# Side-chain swaps in a nanobody against an RND transporter

The starting design is a nanobody set against an RND transporter from Betaproteobacteria, possibly a single domain of it.

Target: MKKSPMTALLLAAATTLAGAQPLIDGEVRKVDAAQNKITLKHGEIAHLDMPPMSMVFQVKDPALLAKVKAGDKVRFSVDRIDGVYTVTAIELAK

Starting nanobody: EVQLVESGGGLVQPGGSLRLSCAASRFTFGFPYMYWVRQAPGKGLEWVSEIDQDGSSTKYPDSVKGRFTISRDNAKNTLYLQMNSLRPEDTAVYYCAAQAEERRGGRTYPNYYRGQGTLVTVSS

Computed backbone of the complex, before any changes:
């Protein structure tokens, strides 16, 4: 006697993909507090289809810039907010 | 709006060379970074090279270092990739990419552009 659980499995998978973003490894290349921007050499950002590279990002909260300086190893989150690639959280890596 | 158009792709034998070009339009050529990225068949995007605004800093992953050379001619709004000693694993669509500023509501925001790509096939 065989069961076909495919419909039940599909429904369970669809409900568990909550939108928490992974932290990305990076290194701060430049902080531009006057323009609220940061340049990061970053690891792969899979949810934005970006390979490891260096990019300039907008920063969501200017206070995040106070925590970091050029040369720091960091972990950060990033998303496209209103069409702009924006760092939403950042912390020093151990 | 910035447009990036790649050219120079084609079929080449292993050990051969190609020079890719990327014509940029509708902007002043002052991007802080320009890039080449590639996508091999069935694979994700791979960063291949980076050059800063005045060309004084260039960077490459180990997979292409010593074989590929990125350069830019800001007077012609053109980015180049010289590819030497090509290998079958270099087969990919190669994209030019850059950042530019976009003005919205009195502020400027960094934006990212990638062209349509040019195919490089390295095969006997």
């Amino acid at each position: 006697m065989k069961k076909s659980p495919m419909t039940a499995l599909l429904l369970a998978a669809a409900t568990t993909l909550a939108g928490a973003q992974p932290l990305i490894d990076g290194e701060v290349r430049k902080v531009d507090a006057a323009q609220n921007k940061i340049t990061l050499k970053h690891g792969e950002i899979a949810h934005l289809d970006m390979p490891p590279m260096s990019m300039v990002f907008q920063v969501k909260d200017p206070a995040l810039l106070a925590k970091v300086k050029a040369g720091d190893k960091v972990r950060f989150s990033v998303d496209r907010i209103d069409g702009v690639y924006t760092v939403t959280a950042i912390e020093l890596a151990k | 709006e910035v447009q990036l158009v790649e050219s120079g792709g084609g079929l080449v034998q292993p050990g051969g060379s190609l020079r890719l070009s990327c014509a940029a339009s509708r902007f002043t050529f002052g991007f802080p970074y320009m890039y080449w990225v590639r996508q091999a068949p069935g694979k994700g995007l791979e960063w291949v090279s980076e050059i800063d605004q005045d060309g004084s800093s260039t960077k490459y992953p180990d997979s292409v270092k010593g074989r590929f050379t990125i350069s830019r001619d800001n007077a012609k709004n053109t980015l180049y990739l010289q590819m030497n000693s090509l290998r079958p694993e270099d087969t990919a669509v190669y994209y030019c990419a850059a950042q530019a500023e976009e003005r919205r509501g009195g502020r400027t925001y960094p934006n990212y552009y990638r062209g349509q790509g040019t195919l490089v096939t390295v095969s006997s």

Numbering is sequential along each chain, following no antibody scheme, and residues are the nanobody's unless labelled as the target's. CDR3 covers the target strand from Met53 to Gln58 and reaches target Lys37, Val84 and Tyr85. CDR1 and CDR2 meet target Ser54, while framework residues rest on the target loop around Pro51.

All structures and outcomes come from comparing computed models, and none is measured. Each step alters the current lead, the best design so far.

## Step 1: tyrosine 112 to phenylalanine

Tyr112 in CDR3 lies against target Met50, Met53, Met55 and Tyr85. The computed verdict on this swap is detrimental. The variant cannot be placed reliably; since only a hydroxyl is removed, that group probably matters.

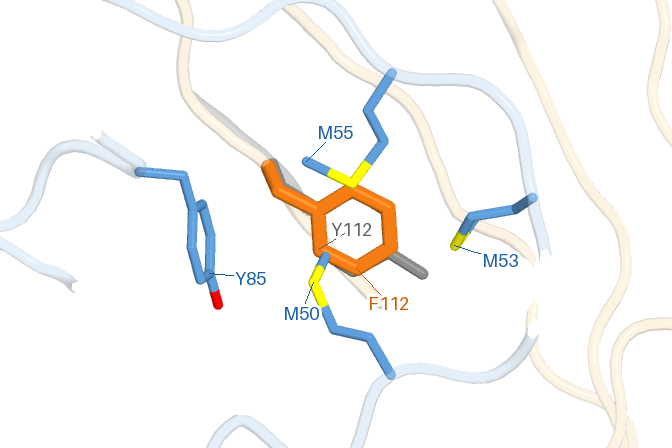
Tyrosine 112 (gray) to phenylalanine (orange), with target Met50, Met53, Met55 and Tyr85 (blue). The close-ups each come from a single predicted structure, whose polar contacts are dashed; some don't hold up in repeat predictions, and the text doesn't count them.

## Step 2: glutamate 50 to leucine, glutamine 99 to methionine

Glu50 in CDR2 hydrogen-bonds to target Ser54. Gln99 in CDR3 touches target Met55 and Val56, hydrogen-bonding to the latter's backbone. Predicted binding deteriorates sharply versus the current lead. No dependable pose emerges, but neither greasy replacement could supply those side-chain bonds.

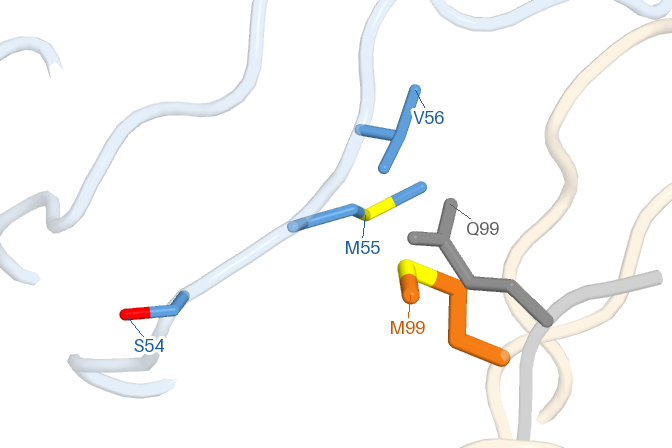
Glutamine 99 to methionine, with target Ser54, Met55 and Val56.

## Step 3: tyrosine 35 to lysine, glutamate 50 to asparagine, proline 110 to asparagine

Tyr35 in CDR1 touches target Met53 and, like Glu50, bonds to target Ser54. Pro110 in CDR3 meets target Lys37, Val56 and Phe57. Once these swaps are introduced, the modelled interaction weakens. Placement is uncertain, though lost nonpolar packing may contribute.

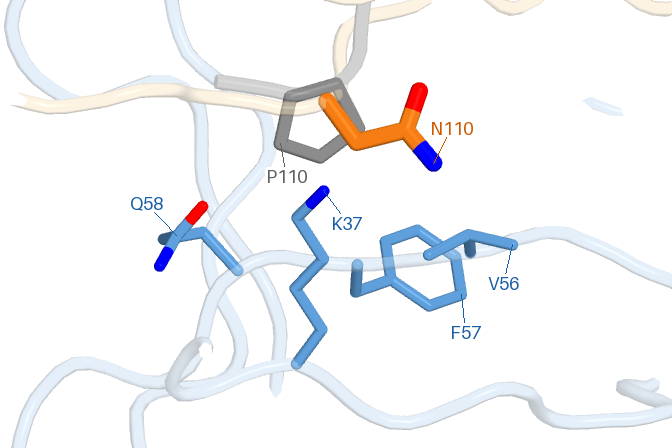
Proline 110 to asparagine, with target Lys37, Val56 and Phe57.

## Step 4: tyrosine 33 to tryptophan

Tyr33 in CDR1 rests on target Thr39. The swap is predicted to be inconsequential, and the lead stays. Tryptophan finds no lasting partner, suggesting that this contact is dispensable.

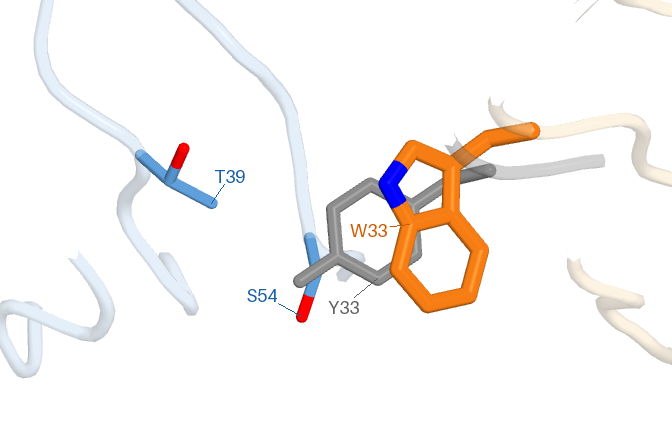
Tyrosine 33 to tryptophan, with target Thr39 and Ser54.

## Step 5: glutamate 50 to asparagine, arginine 104 to threonine

Glu50 bonds to target Ser54, and Arg104 in CDR3 to the backbone of target Asp82. Expected binding falls below the lead's. Val37 gains contact with target Pro51, but both bonds vanish, perhaps because the shorter replacements cannot reach.

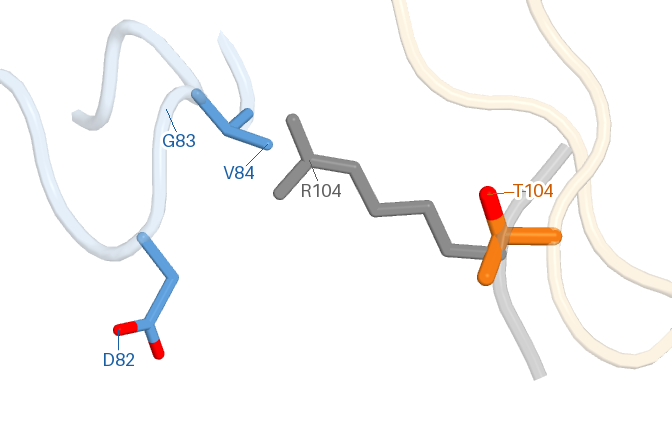
Arginine 104 to threonine, with target Asp82, Gly83 and Val84.

## Step 6: glutamate 50 to aspartate, proline 110 to isoleucine, tyrosine 112 to threonine

Together, the original residues span target Met53 to Phe57. With these swaps, the predicted interaction weakens greatly. The pose is unresolved; losing the broad Tyr112 ring is one plausible cause.

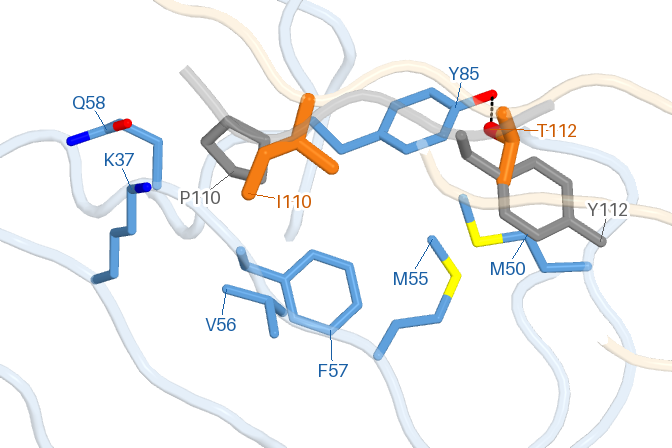
Proline 110 to isoleucine and tyrosine 112 to threonine, with target Met55, Val56 and Tyr85.

## Step 7: tyrosine 109 to threonine

Tyr109 in CDR3 covers target Gln58 and Val84. The prediction is unfavorable. Threonine keeps only the valine contact, while Tyr33 and Tyr35 lose some packing and Arg104 its bond, so a small residue here may let the nanobody shift.

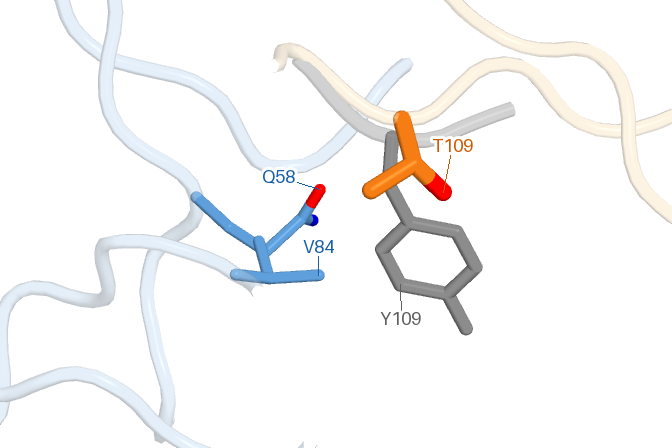
Tyrosine 109 to threonine, with target Gln58 and Val84.

## Step 8: glutamate 101 to tyrosine, tyrosine 112 to threonine

Glu101 in CDR3 forms a salt bridge with target Lys37, and Tyr112 lies on the target's methionines. Modelled binding declines. No trustworthy pose shows whether the missing charge or the missing ring matters more.

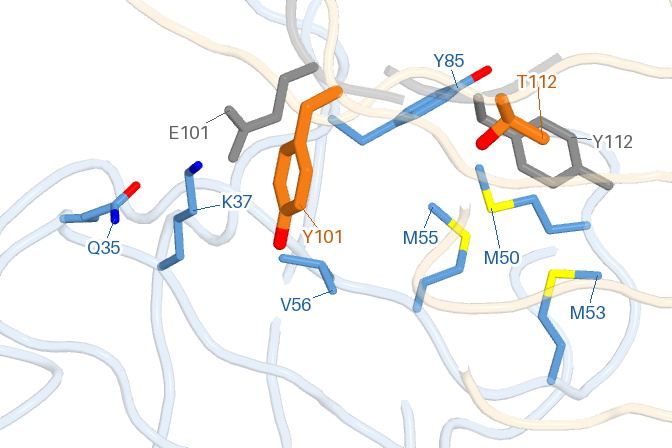
Glutamate 101 to tyrosine and tyrosine 112 to threonine, with target Lys37, Met55 and Tyr85.

## Step 9: asparagine 111 to threonine

Asn111 in CDR3 only grazes target Gly83. Once threonine is introduced, the predicted interaction strengthens greatly, and this variant becomes the current lead.

Thr111 also just grazes that glycine, but neighboring Pro110 trades target Lys37 for target Gln58 and Val84. Threonine branches close to the backbone, which may steady the loop in a better-fitting shape.

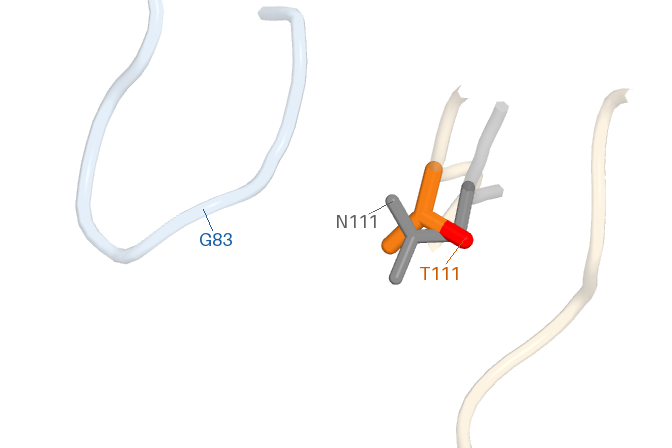
Asparagine 111 to threonine, with target Gly83.

## Step 10: glutamine 99 to tyrosine, glutamate 101 to tyrosine

Gln99 holds the backbone of target Val56, while Glu101 now only brushes target Lys37. The computed verdict is strongly detrimental. The variant has no reliable placement, possibly because the rings crowd the strand.

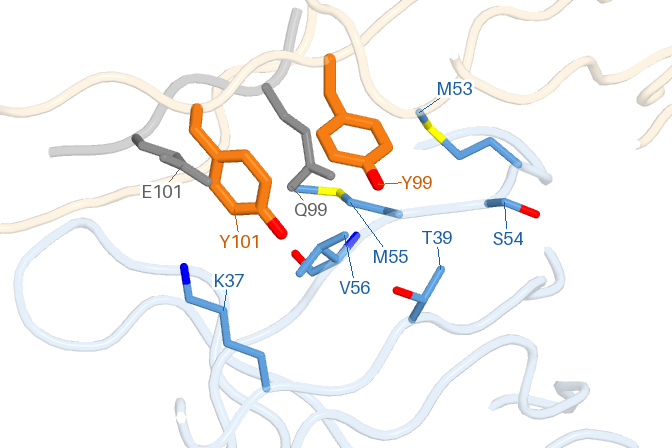
Glutamine 99 and glutamate 101 to tyrosine, with target Lys37, Met55 and Val56.

## Step 11: proline 110 to isoleucine

Pro110 contacts target Val56, Phe57, Gln58 and Val84. Predicted binding holds steady, and proline stays. Isoleucine meets target Lys37 and Val56, while Thr108 loses its bonds to that lysine and Tyr112 leaves target Met53. The contacts do not explain why these losses are tolerated.

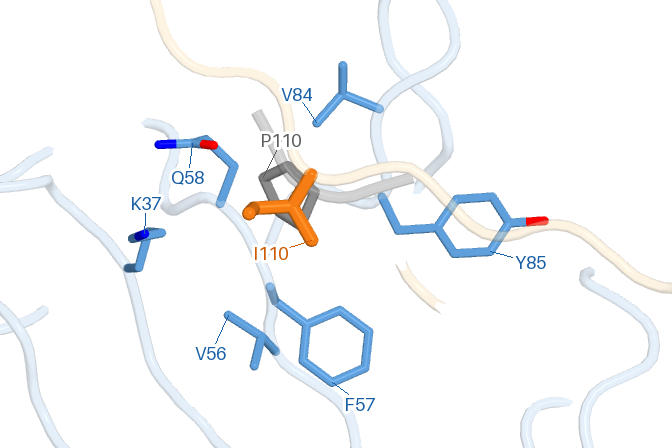
Proline 110 to isoleucine, with target Lys37, Val56 and Phe57.

## Step 12: glutamine 99 to asparagine, threonine 108 to asparagine, tyrosine 109 to leucine

In CDR3, Gln99 bonds to target Val56, Thr108 bonds to target Lys37, and Tyr109 covers target Gln58 and Val84. With these swaps, the modelled interaction strengthens, and all three are carried forward.

Asn99 preserves glutamine's contacts, Asn108 keeps the backbone bond but not the side-chain one, and Leu109 stays on target Val84. Pro110 gains a backbone-to-backbone hydrogen bond with target Tyr85. The loop may seat more closely, though no single swap can be credited.

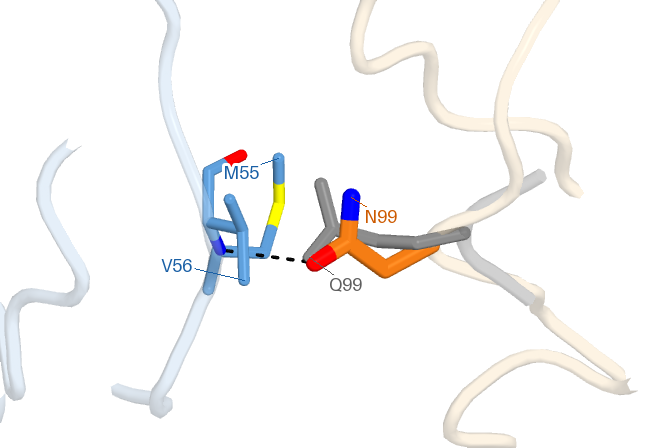
Glutamine 99 to asparagine, with target Met55 and Val56.

## Step 13: leucine 109 to glutamine, proline 110 to tyrosine, tyrosine 112 to glutamate

These residues cover target Val84, Phe57 and the methionine patch, respectively. The swaps are predicted to be very harmful. No clear pose results, but burying a carboxylate among methionines would likely be costly.

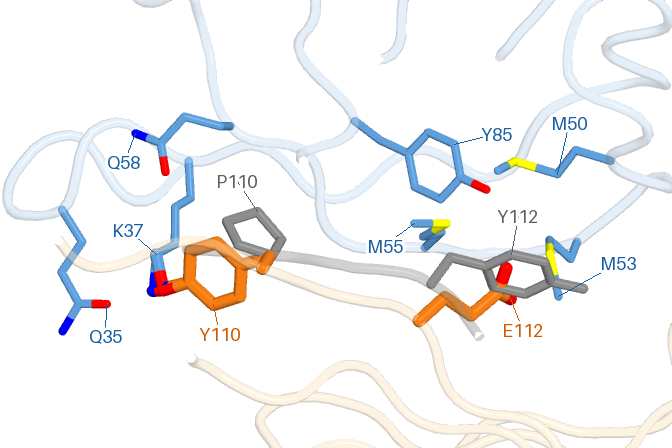
Proline 110 to tyrosine and tyrosine 112 to glutamate, with target Lys37, Met55 and Tyr85.

## Step 14: tyrosine 33 to valine, proline 110 to phenylalanine, tyrosine 112 to phenylalanine

Tyr33 now lacks a stable contact, Pro110 bonds to target Tyr85, and Tyr112 covers the methionines. Computed binding drops far below the lead's.

Val33 stays unengaged. Phe110 meets target Lys37, Val56 and Gln58 but loses the bond to target Tyr85, and Phe112 leaves target Met50. Asn108 and Arg114 lose their links to target Lys37 and Asp49, suggesting a displaced loop.

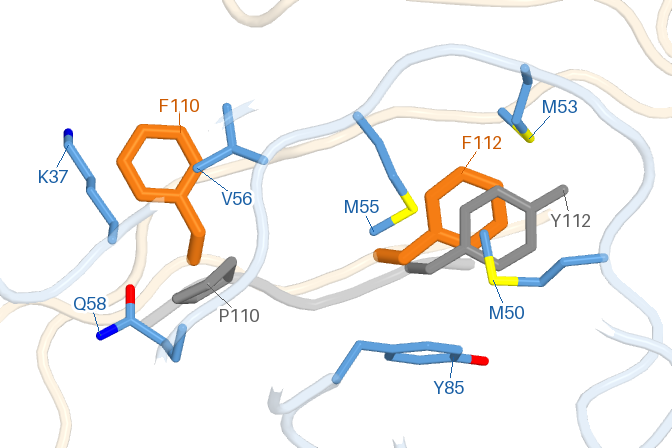
Proline 110 and tyrosine 112 to phenylalanine, with target Met50, Val56 and Tyr85.

## Step 15: arginine 104, proline 110 and threonine 111 to tyrosine

Arg104 and Pro110 bond to the target backbone at Asp82 and Tyr85, and Thr111 skims target Gly83 and Tyr85. Once the tyrosines are in, the expected interaction weakens severely.

Tyr104 has no stable partner, Tyr110 meets target Lys37 and Val56, and Tyr111 covers target Gly83 and Val84. This packing apparently cannot repay the loss of both backbone bonds and of the links from Glu101 and Asn108 to target Lys37.

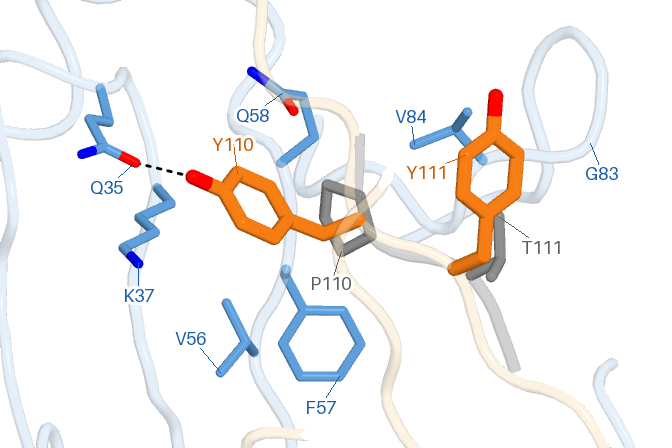
Proline 110 and threonine 111 to tyrosine, with target Lys37, Val56 and Gly83.

## Step 16: tyrosine 112 to valine

Tyr112 still spans the target's methionines and Tyr85. The modelled verdict is heavily detrimental. The pose is uncertain; valine, although hydrophobic, is probably too small for this patch.

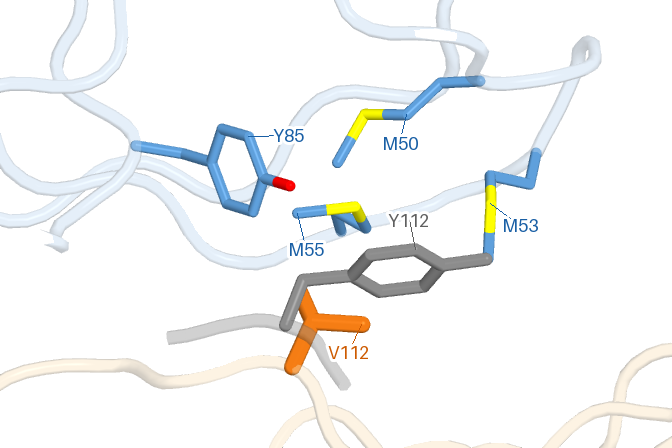
Tyrosine 112 to valine, with target Met50, Met53, Met55 and Tyr85.

## Step 17: asparagine 99 to tryptophan

Asn99 touches target Met55 and bonds to the backbone of target Val56. Predicted binding deteriorates steeply. No convincing placement emerges, and the bulky indole presumably cannot fit where an amide does.

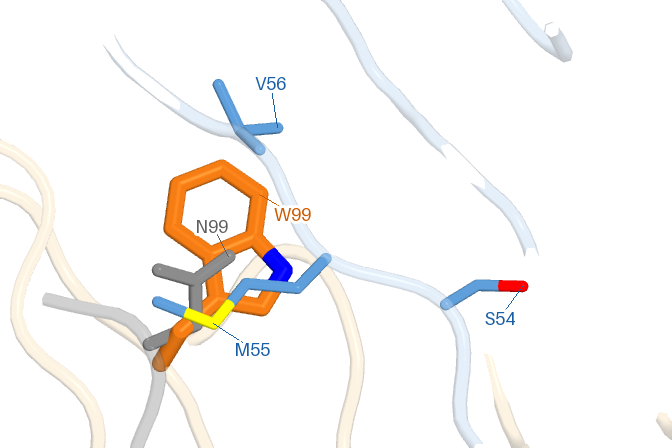
Asparagine 99 to tryptophan, with target Ser54, Met55 and Val56.

## Step 18: tyrosine 33 to valine, glutamate 102 to leucine

Neither Tyr33 nor Glu102 in CDR3 consistently touches the target. Once both are swapped, the predicted interaction strengthens, making this the current lead.

Val33 remains free, Leu102 settles on target Gly83, and Thr111 bonds to that glycine's backbone, although Arg114 loses its salt bridge with target Asp49. Leucine plausibly suits the exposed glycine surface better than a charge does, but neither swap is tested alone.

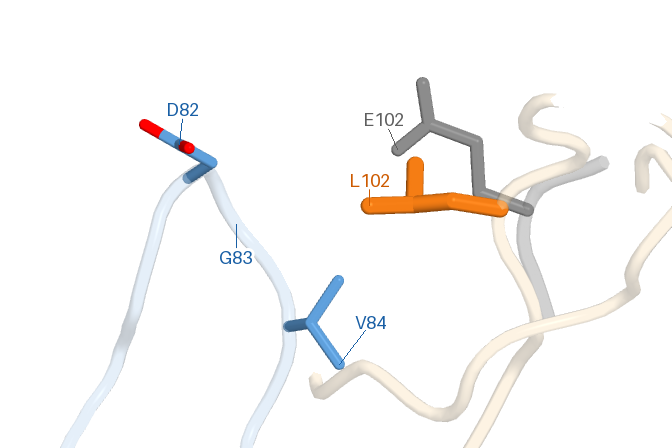
Glutamate 102 to leucine, with target Asp82, Gly83 and Val84.

## Step 19: leucine 102 to lysine, proline 110 to tryptophan

Leu102 covers target Gly83, and Pro110 lies along target Val56 to Gln58. The prediction is strongly unfavorable. Lys102 only skims target Asp82 and Gly83, while Trp110 meets target Lys37 and Val56 without bonding to target Tyr85. Arg104 gains a salt bridge with target Asp82, but Glu101 and Asn108 lose target Lys37, perhaps displaced by the ring.

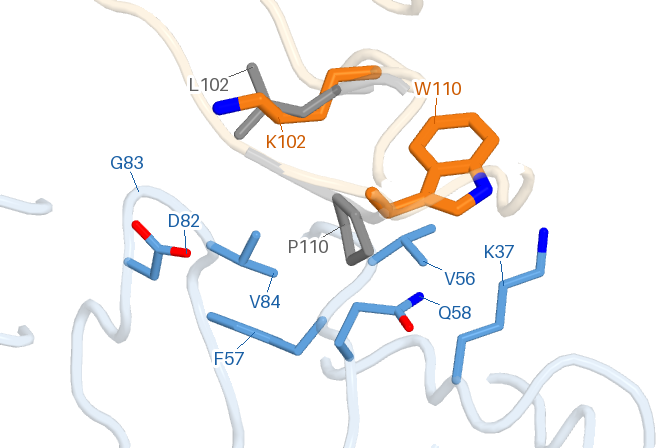
Leucine 102 to lysine and proline 110 to tryptophan, with target Lys37, Val56 and Gly83.

## The resulting design and what the target wants

The best design comes from step 18 and is predicted to bind far better than the start. It carries Val33, Asn99, Leu102, Asn108, Leu109 and Thr111.

Final nanobody: EVQLVESGGGLVQPGGSLRLSCAASRFTFGFPVMYWVRQAPGKGLEWVSEIDQDGSSTKYPDSVKGRFTISRDNAKNTLYLQMNSLRPEDTAVYYCAANAELRRGGRNLPTYYRGQGTLVTVSS

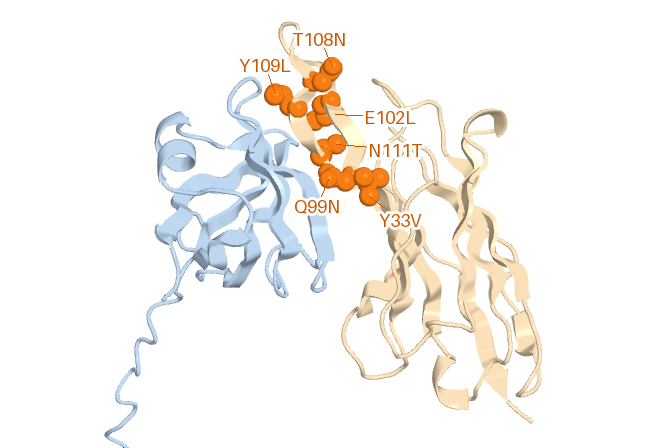
The final complex, with the target pale blue, the nanobody pale orange and changed side chains as orange spheres.

The predictions favor hydrophobic packing edged by hydrogen bonds to the target's backbone. Tyr112 suits the methionine patch, while Tyr35, Val37, Leu45 and Trp47 cover the area around target Pro51 and Met53. An amide at 99 suits the backbone of target Val56, and Glu101 and the Asn108 backbone engage target Lys37. Along target Asp82 to Tyr85, the models favor Leu102, Arg104, Leu109, Pro110 and especially Thr111, the only swap to bring a gain by itself.

Position 33 appears tolerant, and 110 accepts isoleucine in the one setting where it is tried alone. The predictions argue against replacing Tyr112, shrinking 109 to threonine, or putting large rings at 99 or 110, although rings at 110 are only tested alongside other swaps.